The target is arsenate reductase from the marine bacterium Marivirga atlantica, an enzyme of the kind that converts arsenate to arsenite. The sequence used here may be only one domain of it.

Target sequence: MEINFIYNSNALQEREALGYVKSLGNHKINETDVYNNALTERMLADIARKLNVMVSDLLDPENDKYKDELKDADFEDNDILKMICEDFSLLRTPIMLFKEGAKFVKSPYDTNSIDMALEDIQSTMANSDEK

The site is a patchwork. One helix offers the basic residues R42, R49 and K50 alongside M43, A45 and D46. Nearby sit a cluster of acids (D74, E76 and D77), greasy spots at M54, L81 and L97, and a loop from V34 to A38 with exposed backbone. The binder is an 88-residue miniprotein that meets this surface with two helices and a loop.

Starting binder: MKDKDKDSGESRRERRRRQQEEYFAKADKIDARWLQAAADGTLSVEDFTDEEISTIQGALQFQYGVKFPRGVTPEEVIAAARRYFRRQ

Folding the sequences together gives this model.
């Protein structure tokens, strides 16, 4: 099964999470590093749709700028998308994309969190196409 | 009440969901235009704004698996779209 792993290559924990997922050897992992590949406003909007969340939910709740400036503000979706594309530290990463949807990796330093996200993906893909 | 929109009692979350849906409706119209132009062999950077070309780039990357480096130009995006659909 093919998964696009969207991550921040400046974050050690996210690089380690990618390495863990690849070591399992049961999925084809395509990497998207937010700092080396174009990640456009359209792609971010599509990711929010696949996650079944609002654009504002793409903002990392642990980010200091989010907590201090954005959490209680009423920005339009276009402004949020633009802000993320100007500063990818605002984007909640990692994200696993697959054919039928997407999942956040909530705690990239915790292999249980990663395993749970992968189990959800496997369940979703098995239900959609049992070949 | 000041976070609500237009007397409807629509919450902030509901307004944002509606805005997201409007965004995709607009993107779908842009996709219809550029995909038709690509099929016709008439796709030109001059027919689209930079914002519309960003939508085309997103479609190429997300839906068609074309990868671009950061800093790609609108002209490069359109050239890649032409190459992709010429090969069909």
């Amino acid at each position: 099964m093919e998964i696009n792993f969207i991550y921040n290559s400046n974050a050690l924990q996210e690089r380690e999470a990618l390495g863990y997922v690849k070591s399992l050897g049961n999925h084809k992992i395509n990497e998207t590093d937010v700092y080396n590949n174009a990640l456009t406003e359209r792609m971010l909007a599509d990711i929010a749709r696949k996650l079944n969340v609002m654009v504002s939910d793409l903002l990392d709740p642990e980010n200091d700028k989010y907590k201090d400036e954005l959490k209680d503000a009423d920005f339009e979706d276009n402004d949020i998308l633009k802000m993320i594309c100007e500063d990818f530290s605002l984007l909640r990463t990692p994200i696993m994309l697959f054919k039928e949807g997407a999942k956040f990796v909530k705690s990239p330093y915790d292999t249980n969190s990663i395993d749970m996200a992968l189990e959800d993906i496997q369940s979703t893909m098995a239900n959609s196409d049992e070949k | 009440m000041k976070d609500k929109d237009k007397d409807s009692g629509e919450s902030r979350r509901e307004r944002r969901r509606r805005q997201q849906e409007e965004y995709f409706a607009k993107a779908d119209k842009i996709d219809a235009r550029w995909l038709q132009a690509a099929a016709d062999g008439t796709l030109s950077v001059e027919d689209f704004t930079d914002e519309e070309i960003s939508t085309i780039q997103g479609a190429l990357q997300f839906q068609y698996g074309v990868k671009f480096p950061r800093g790609v130009t609108p002209e490069e995006v359109i050239a890649a779209a032409r190459r992709y659909f010429r090969r069909q």

Every structure and every outcome below comes from computation on modelled interfaces; nothing has been measured in the lab. Each variant is made from the best design so far.

### Variant 1: D to K at position 31

Would changing D to K at position 31 tighten or loosen the predicted grip on the target? In the binder's first helix, D31 forms a salt bridge with the target's R42.

Result: Neither, likely; the prediction is about level, and D31 stays. K31 has no steady target contact, as expected when a positive side chain faces a positive R42. The modelled pose shifts: binder residues Y23, F24 and E51 gain contacts, while R12 and R15 lose their salt bridges with D74. These changes may roughly cancel.

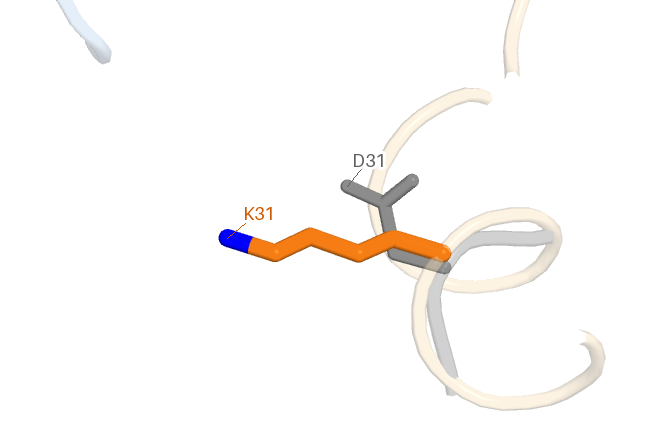
D to K at position 31, old side chain gray and new one orange; target residues are shown in blue in these close-ups, but none is near enough to draw here. In every panel, a dashed line is a polar contact in that particular model; the text counts only contacts that most of the models share.

### Variant 2: R to H at position 16

True or false: relative to the best design so far, R to H at position 16 would favor binding to the target. R16, in the first helix, packs against M54 and forms a salt bridge with D74.

Result: True, by a large predicted margin, and H16 is carried forward. H16 keeps M54 and hydrogen-bonds to both D74 and D77. Binder residue Q19 also gains contact with D77. A smaller polar ring probably suits this acidic corner, where R12 and R15 already supply positive charge.

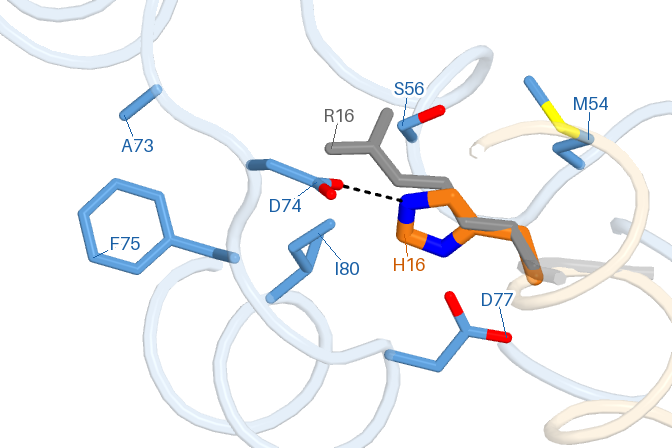
R to H at position 16, near M54, D74, F75 and D77.

### Variant 3: D to N at position 31

Which is predicted to bind the target more strongly, the best design so far or the variant with D to N at position 31? D31 still pairs with R42.

Result: The reference, by a wide margin, so D31 stays. The model of the variant doesn't settle on a reliable binding arrangement, so its contacts can't be read. Asparagine is similar in size but uncharged, so losing the attraction to R42 may contribute. It can't be the whole story, since K31 also lost that pairing and came out level in the earlier design.

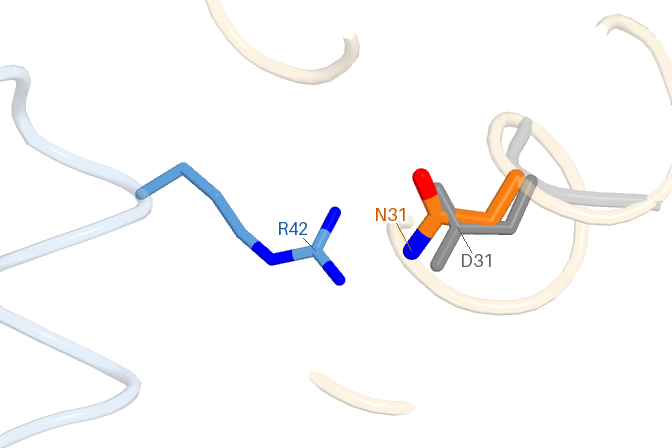
D to N at position 31, laid onto the earlier design's pose beside R42.

### Variant 4: Y to F at position 23

Tell me whether Y to F at position 23 affects how the binder is predicted to bind the target. Y23, in the first helix, packs against R42, A45 and L81, and its side chain hydrogen-bonds to the backbone of R42.

Result: It seems to: predicted binding improves, and F23 is carried forward. F23 gives up the hydrogen bond but keeps all three packing contacts. The likely reason is that a ring without a hydroxyl is more at ease beside greasy A45 and L81.

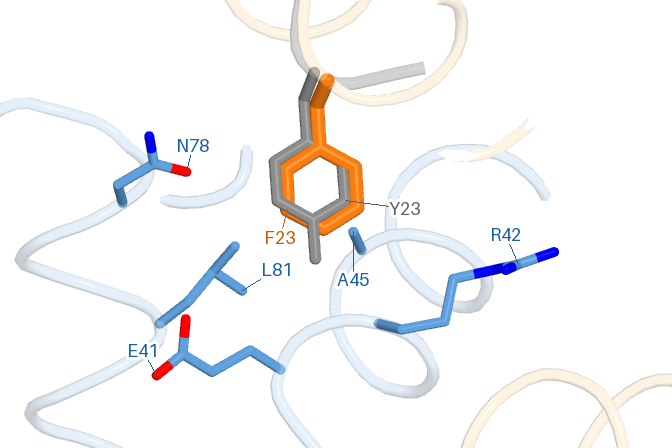
Y to F at position 23, against R42, A45 and L81.

### Variant 5: R to W at position 70

Would R to W at position 70 tighten or loosen the predicted grip? R70 sits in the binder's loop, where its side chain hydrogen-bonds to the backbone of V34 and packs against Y35, N36, N37 and F88.

Result: Neither, likely; the two are about level, and R70 stays. W70 hydrogen-bonds to the backbone of Y35 instead and packs against N36, N37, A38 and F88. One broad, hydrogen-bonding side chain seems to stand in for another.

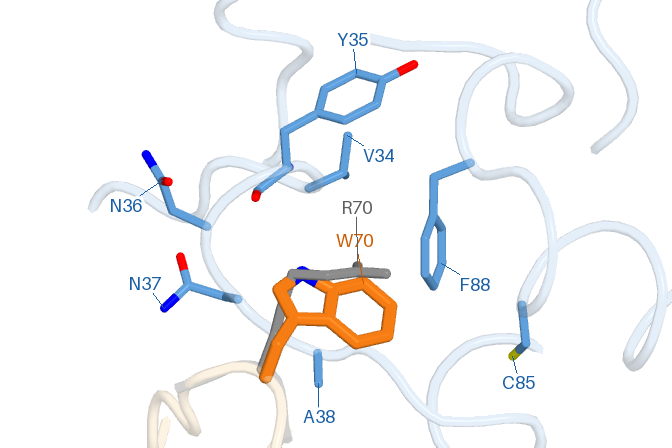
R to W at position 70, over the target loop from V34 to A38 and F88.

### Variant 6: F to V at position 24

True or false: F to V at position 24 would favor binding, relative to the best design so far. F24, in the first helix, packs against A45, D46 and R49.

Result: False; it is predicted to disfavor binding strongly, and F24 stays. No dependable pose emerges, so the new contacts are unknown. Valine is much smaller and has no aromatic ring, so it probably can't cover the same surface.

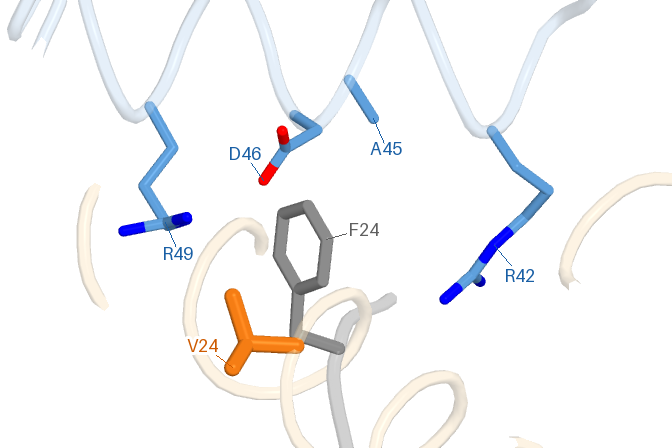
F to V at position 24, by A45, D46 and R49.

### Variant 7: G to D at position 58 and A to W at position 59

Which is predicted to bind more strongly, the best design so far or the variant with G to D at position 58 and A to W at position 59? Both residues are in the second helix. G58 only grazes T40, R42 and M43, and A59 only grazes R42.

Result: The reference, by a wide margin, so both residues stay. The variant's pose is unreliable. Two tiny residues become larger ones where the helix runs close to the target, so crowding is plausible, but this pair can't show which mutation matters.

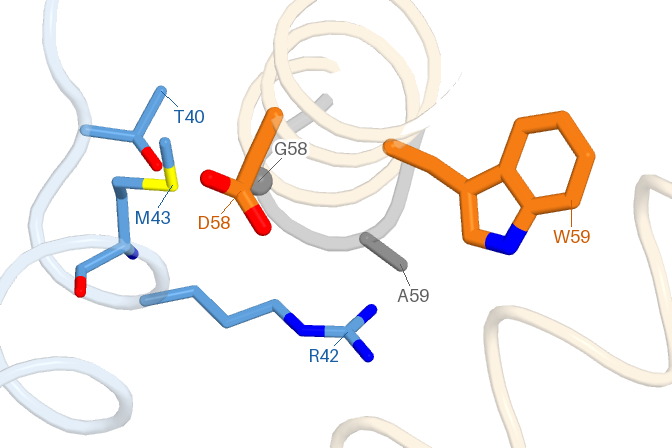
G to D at position 58 and A to W at position 59, near T40, R42 and M43.

### Variant 8: S to V at position 54

Tell me whether S to V at position 54 affects how the binder is predicted to bind the target. S54, in the second helix, makes only slight contact with T40 and R42.

Result: It seems to: predicted binding weakens, and S54 stays. V54 actually gains packing against T40, so the contacts don't explain the loss. Trading a polar side chain for a greasy one may simply not suit this spot.

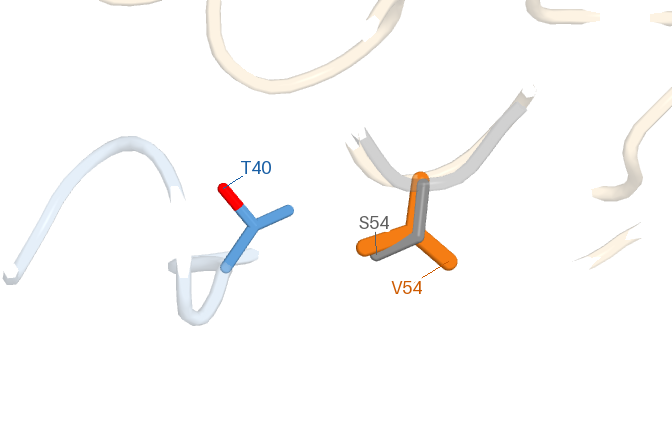
S to V at position 54, beside T40.

### Variant 9: Q to R at position 61

Would Q to R at position 61 tighten or loosen the predicted grip? Q61, in the second helix, hydrogen-bonds through its side chain to the backbone of A38 and packs against M43.

Result: Loosen it, by a wide margin, so Q61 stays. R61 keeps M43 and gains hydrogen bonds to N4 and T32. Elsewhere, though, Q19 loses E76, F62 loses K50, and K67 loses its hydrogen bond to the backbone of E31. The new bonds may not repay those losses.

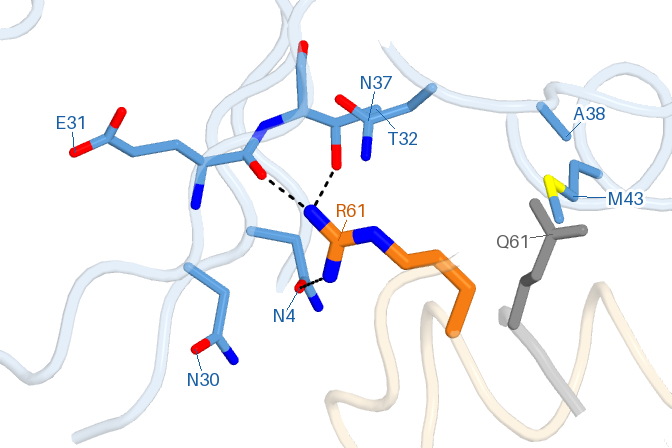
Q to R at position 61, reaching N4 and T32 near M43.

### Variant 10: F to N at position 68

True or false: F to N at position 68 would favor binding to the target. F68 is in the loop and joins A38 by a hydrogen bond between the two backbones.

Result: False; it is predicted to disfavor binding, and F68 stays. The backbone bond survives, and R13 and R70 even gain contacts, so the interface doesn't explain the drop. The lost aromatic ring may matter within the binder itself, but that is a guess.

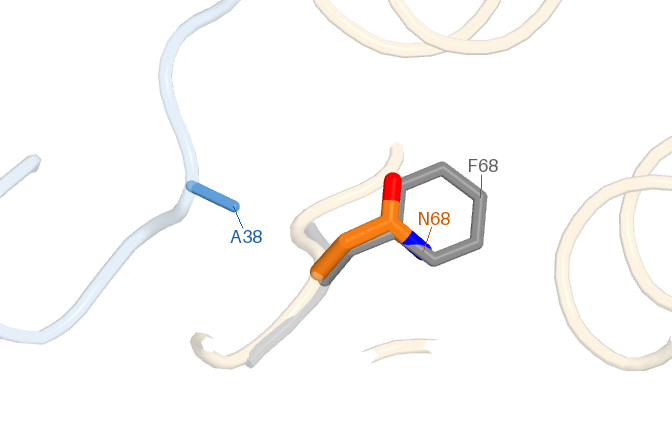
F to N at position 68, next to A38.

### Variant 11: Q to L at position 61

Which is predicted to bind more strongly, the best design so far or the variant with Q to L at position 61? Q61 still holds the backbone of A38 and packs against M43.

Result: The reference, by a wide margin, so Q61 stays. L61 keeps the packing against M43 but can't form a side-chain hydrogen bond. R70 also loses contact with V34 and F88. Losing polar reach is a plausible part of the cost.

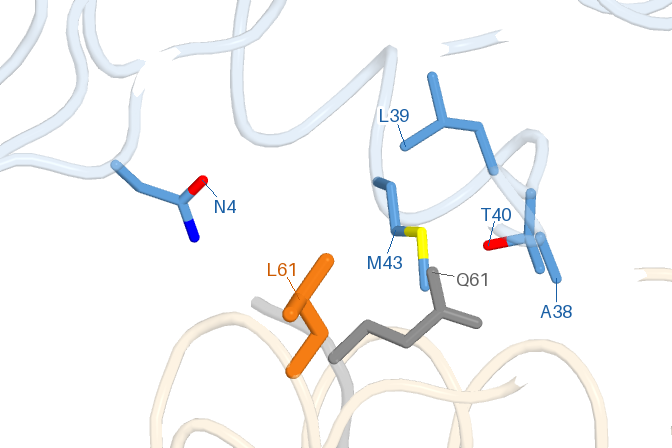
Q to L at position 61, by A38 and M43.

### Variant 12: F to R at position 62

Tell me whether F to R at position 62 affects how the binder is predicted to bind the target. F62, in the second helix, packs against M43, D46, I47, K50 and L97.

Result: It seems to: predicted binding weakens greatly, and F62 stays. R62 forms a salt bridge with D46 but sits close to the like-charged R42 and R49, and it loses the greasy contacts with M43, I47 and L97. One new ion pair probably can't cover both costs.

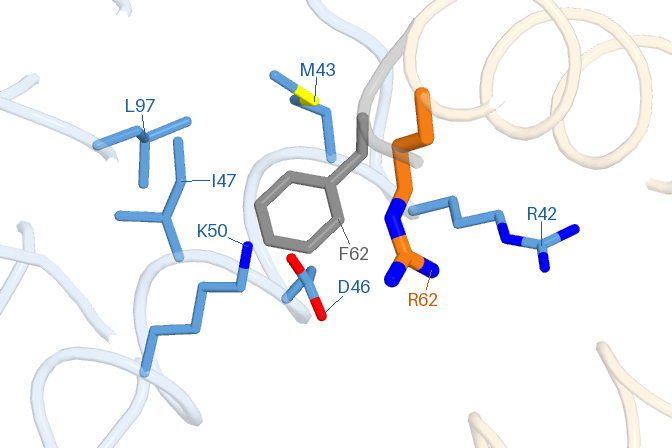
F to R at position 62, among R42, M43, D46, I47, K50 and L97.

### Variant 13: T to E at position 55

Would T to E at position 55 tighten or loosen the predicted grip? T55, in the second helix, packs against R42 and hydrogen-bonds to it through the binder's backbone.

Result: Loosen it, by a wide margin, so T55 stays. E55 gains a salt bridge with R42 but loses the backbone bond. D31 already pairs with R42, so a second acid may add little there.

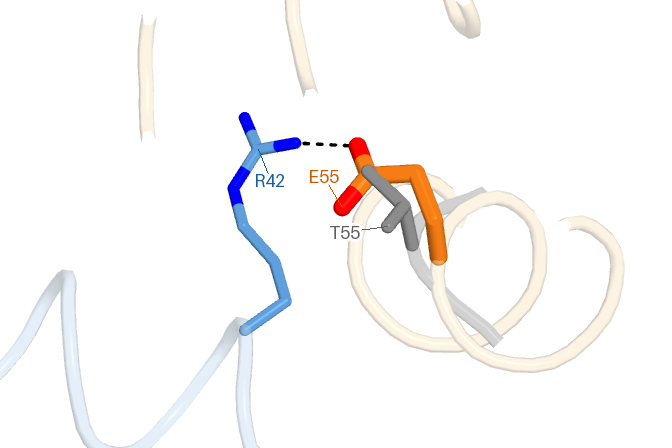
T to E at position 55, facing R42.

### Variant 14: Q to R at position 61 and F to M at position 62

True or false: Q to R at position 61 together with F to M at position 62 would favor binding to the target. Q61 bonds to the backbone of A38 and packs against M43; F62 covers M43, D46, I47, K50 and L97.

Result: True; predicted binding improves, and both mutations are carried forward. R61 again hydrogen-bonds to N4 and T32, while M62 keeps all of F62's contacts except I47. R61 beside F62 did badly, so the partner matters; flexible, greasy methionine may accommodate arginine better. M62 without R61 is untested.

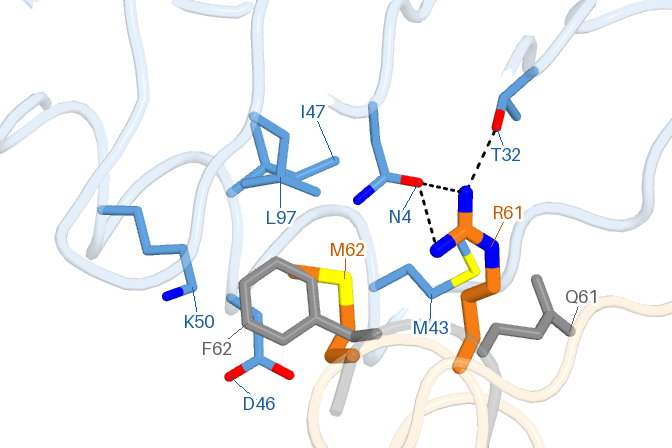
Q to R at position 61 and F to M at position 62, near N4, T32, M43, D46 and L97.

### Variant 15: T to N at position 55 and Y to F at position 64

Which is predicted to bind more strongly, the best design so far or the variant with T to N at position 55 and Y to F at position 64? T55 packs against and backbone-bonds to R42; Y64, also in the second helix, has no steady target contact.

Result: The reference, by a wide margin, so both residues stay. N55 keeps only the packing, and F64 just brushes E2 and N30. H16 and Q19 lose contacts with D77. The pair alone can't show which mutation is to blame.

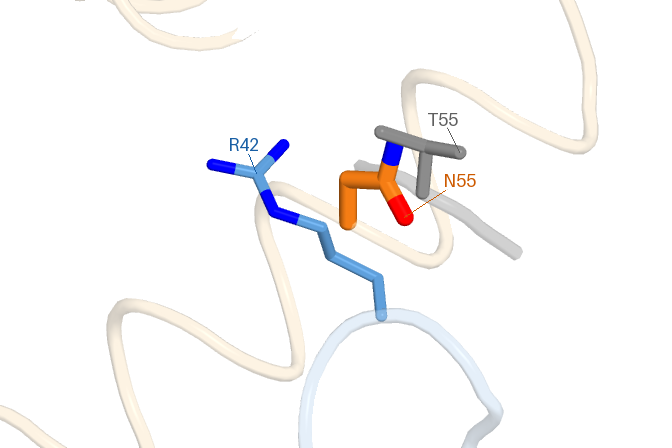
T to N at position 55, one of this variant's two mutations, beside R42.

### Variant 16: T to N at position 55

Tell me whether T to N at position 55 affects how the binder is predicted to bind the target. This is the same change by itself, at the residue that packs against R42.

Result: It doesn't appear to; the two are about level, and T55 stays. N55 still packs against R42 and hydrogen-bonds to it, so one small polar residue probably replaces another. That shifts suspicion for the previous loss to F64, at least alongside N55.

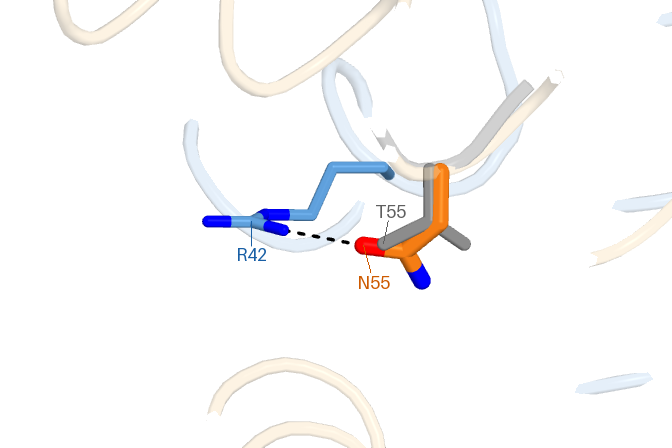
T to N at position 55 on its own, beside R42.

### Variant 17: T to N at position 55 and A to L at position 59

Would T to N at position 55 plus A to L at position 59 tighten or loosen the predicted grip? T55 holds R42, and A59 barely meets it.

Result: Loosen it, by a wide margin, so both residues stay. The pose shifts, L59 finds no steady contact, and F23 loses L81. Since N55 alone is about neutral, the bulkier L59 is the likelier problem.

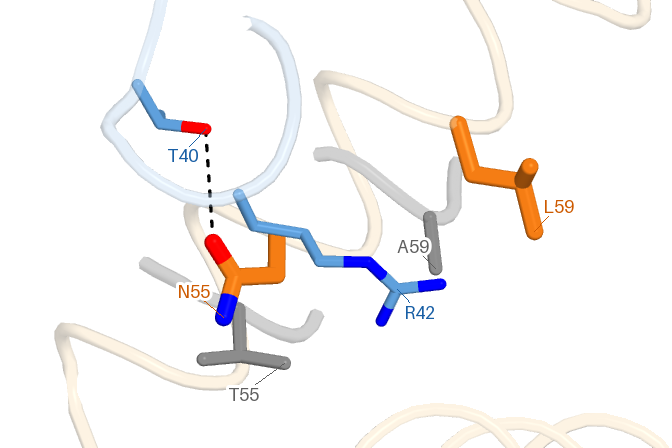
T to N at position 55 and A to L at position 59, near T40 and R42.

### Variant 18: A to D at position 27 and F to I at position 68

True or false: A to D at position 27 together with F to I at position 68 would favor binding to the target. A27, in the first helix, packs against R42; F68 shares its backbone bond with A38.

Result: False; it is predicted to disfavor binding strongly, and both residues stay. No trustworthy pose emerges, so neither the contacts nor the pairing reveals which mutation does the harm.

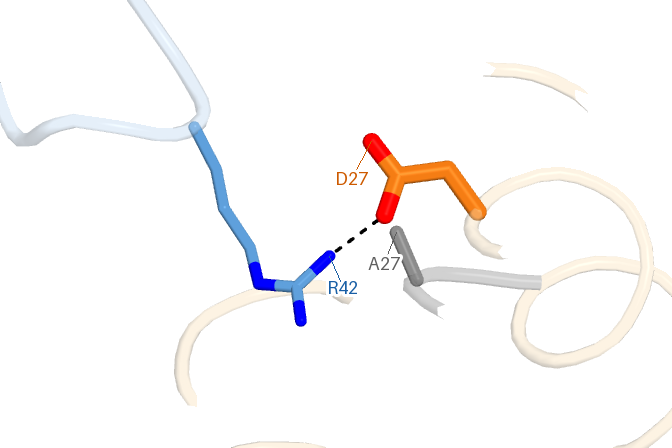
A to D at position 27, one of this variant's two mutations, by R42.

### Variant 19: A to L at position 59

Which is predicted to bind more strongly, the best design so far or the variant with A to L at position 59? A59 makes only a light contact with R42.

Result: The reference, by a wide margin, so A59 stays. L59 gains no steady contact, while T55 loses its backbone bond to R42, Q19 loses E76, and R70 loses N37. The added bulk probably disturbs a close fit.

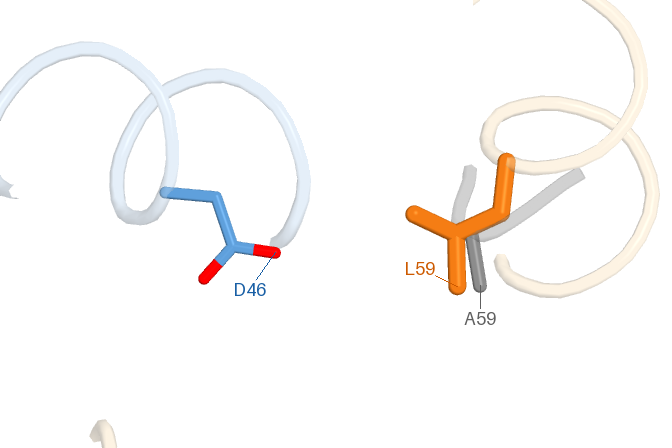
A to L at position 59, with the old binder laid onto the new pose near D46.

### The design that comes out ahead

The overall best is the design from variant 14. It carries H16, F23, R61 and M62, and is predicted to bind far more strongly than the start.

Final binder: MKDKDKDSGESRRERHRRQQEEFFAKADKIDARWLQAAADGTLSVEDFTDEEISTIQGALRMQYGVKFPRGVTPEEVIAAARRYFRRQ

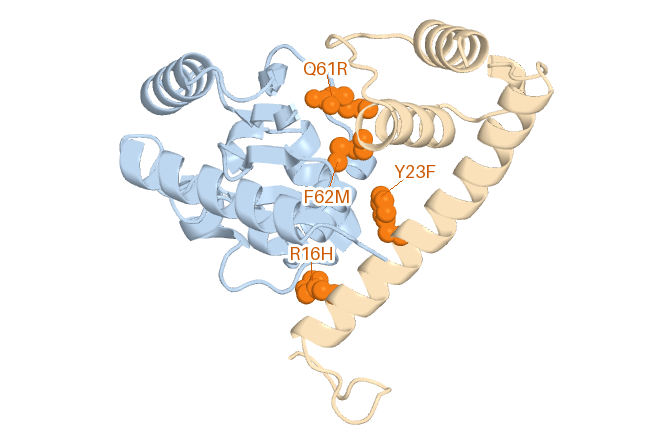
The whole final complex, target pale blue and binder pale orange, with the side chains that differ from the start as orange spheres.

### What this target wants from a binder

The predictions favor a first helix that matches the target's charges and covers its greasy patches. Near D74 and D77, histidine at 16 beats arginine. Against A45 and L81, phenylalanine at 23 beats tyrosine, and 24 needs more bulk than valine. An acid at 31 suits R42: asparagine does far worse, though lysine was level in the starting design.

On the second helix, 62 wants a large greasy side chain, not a charged one. Arginine at 61 is favored only with methionine at 62; next to phenylalanine, arginine and leucine both fail. Position 55 accepts threonine or asparagine but not glutamate. Keep 59 small and 54 polar.

In the loop, 70 tolerates arginine or tryptophan, and phenylalanine at 68 beats asparagine. Positions 27, 58 and 64 were changed only in pairs, so their lessons stay tentative. R12, R15, Q19 and K67 make contacts in the final model, but were never varied.

Above all, avoid judging a mutation by its new contacts alone: several variants gain a bond or a salt bridge and are still predicted to bind worse.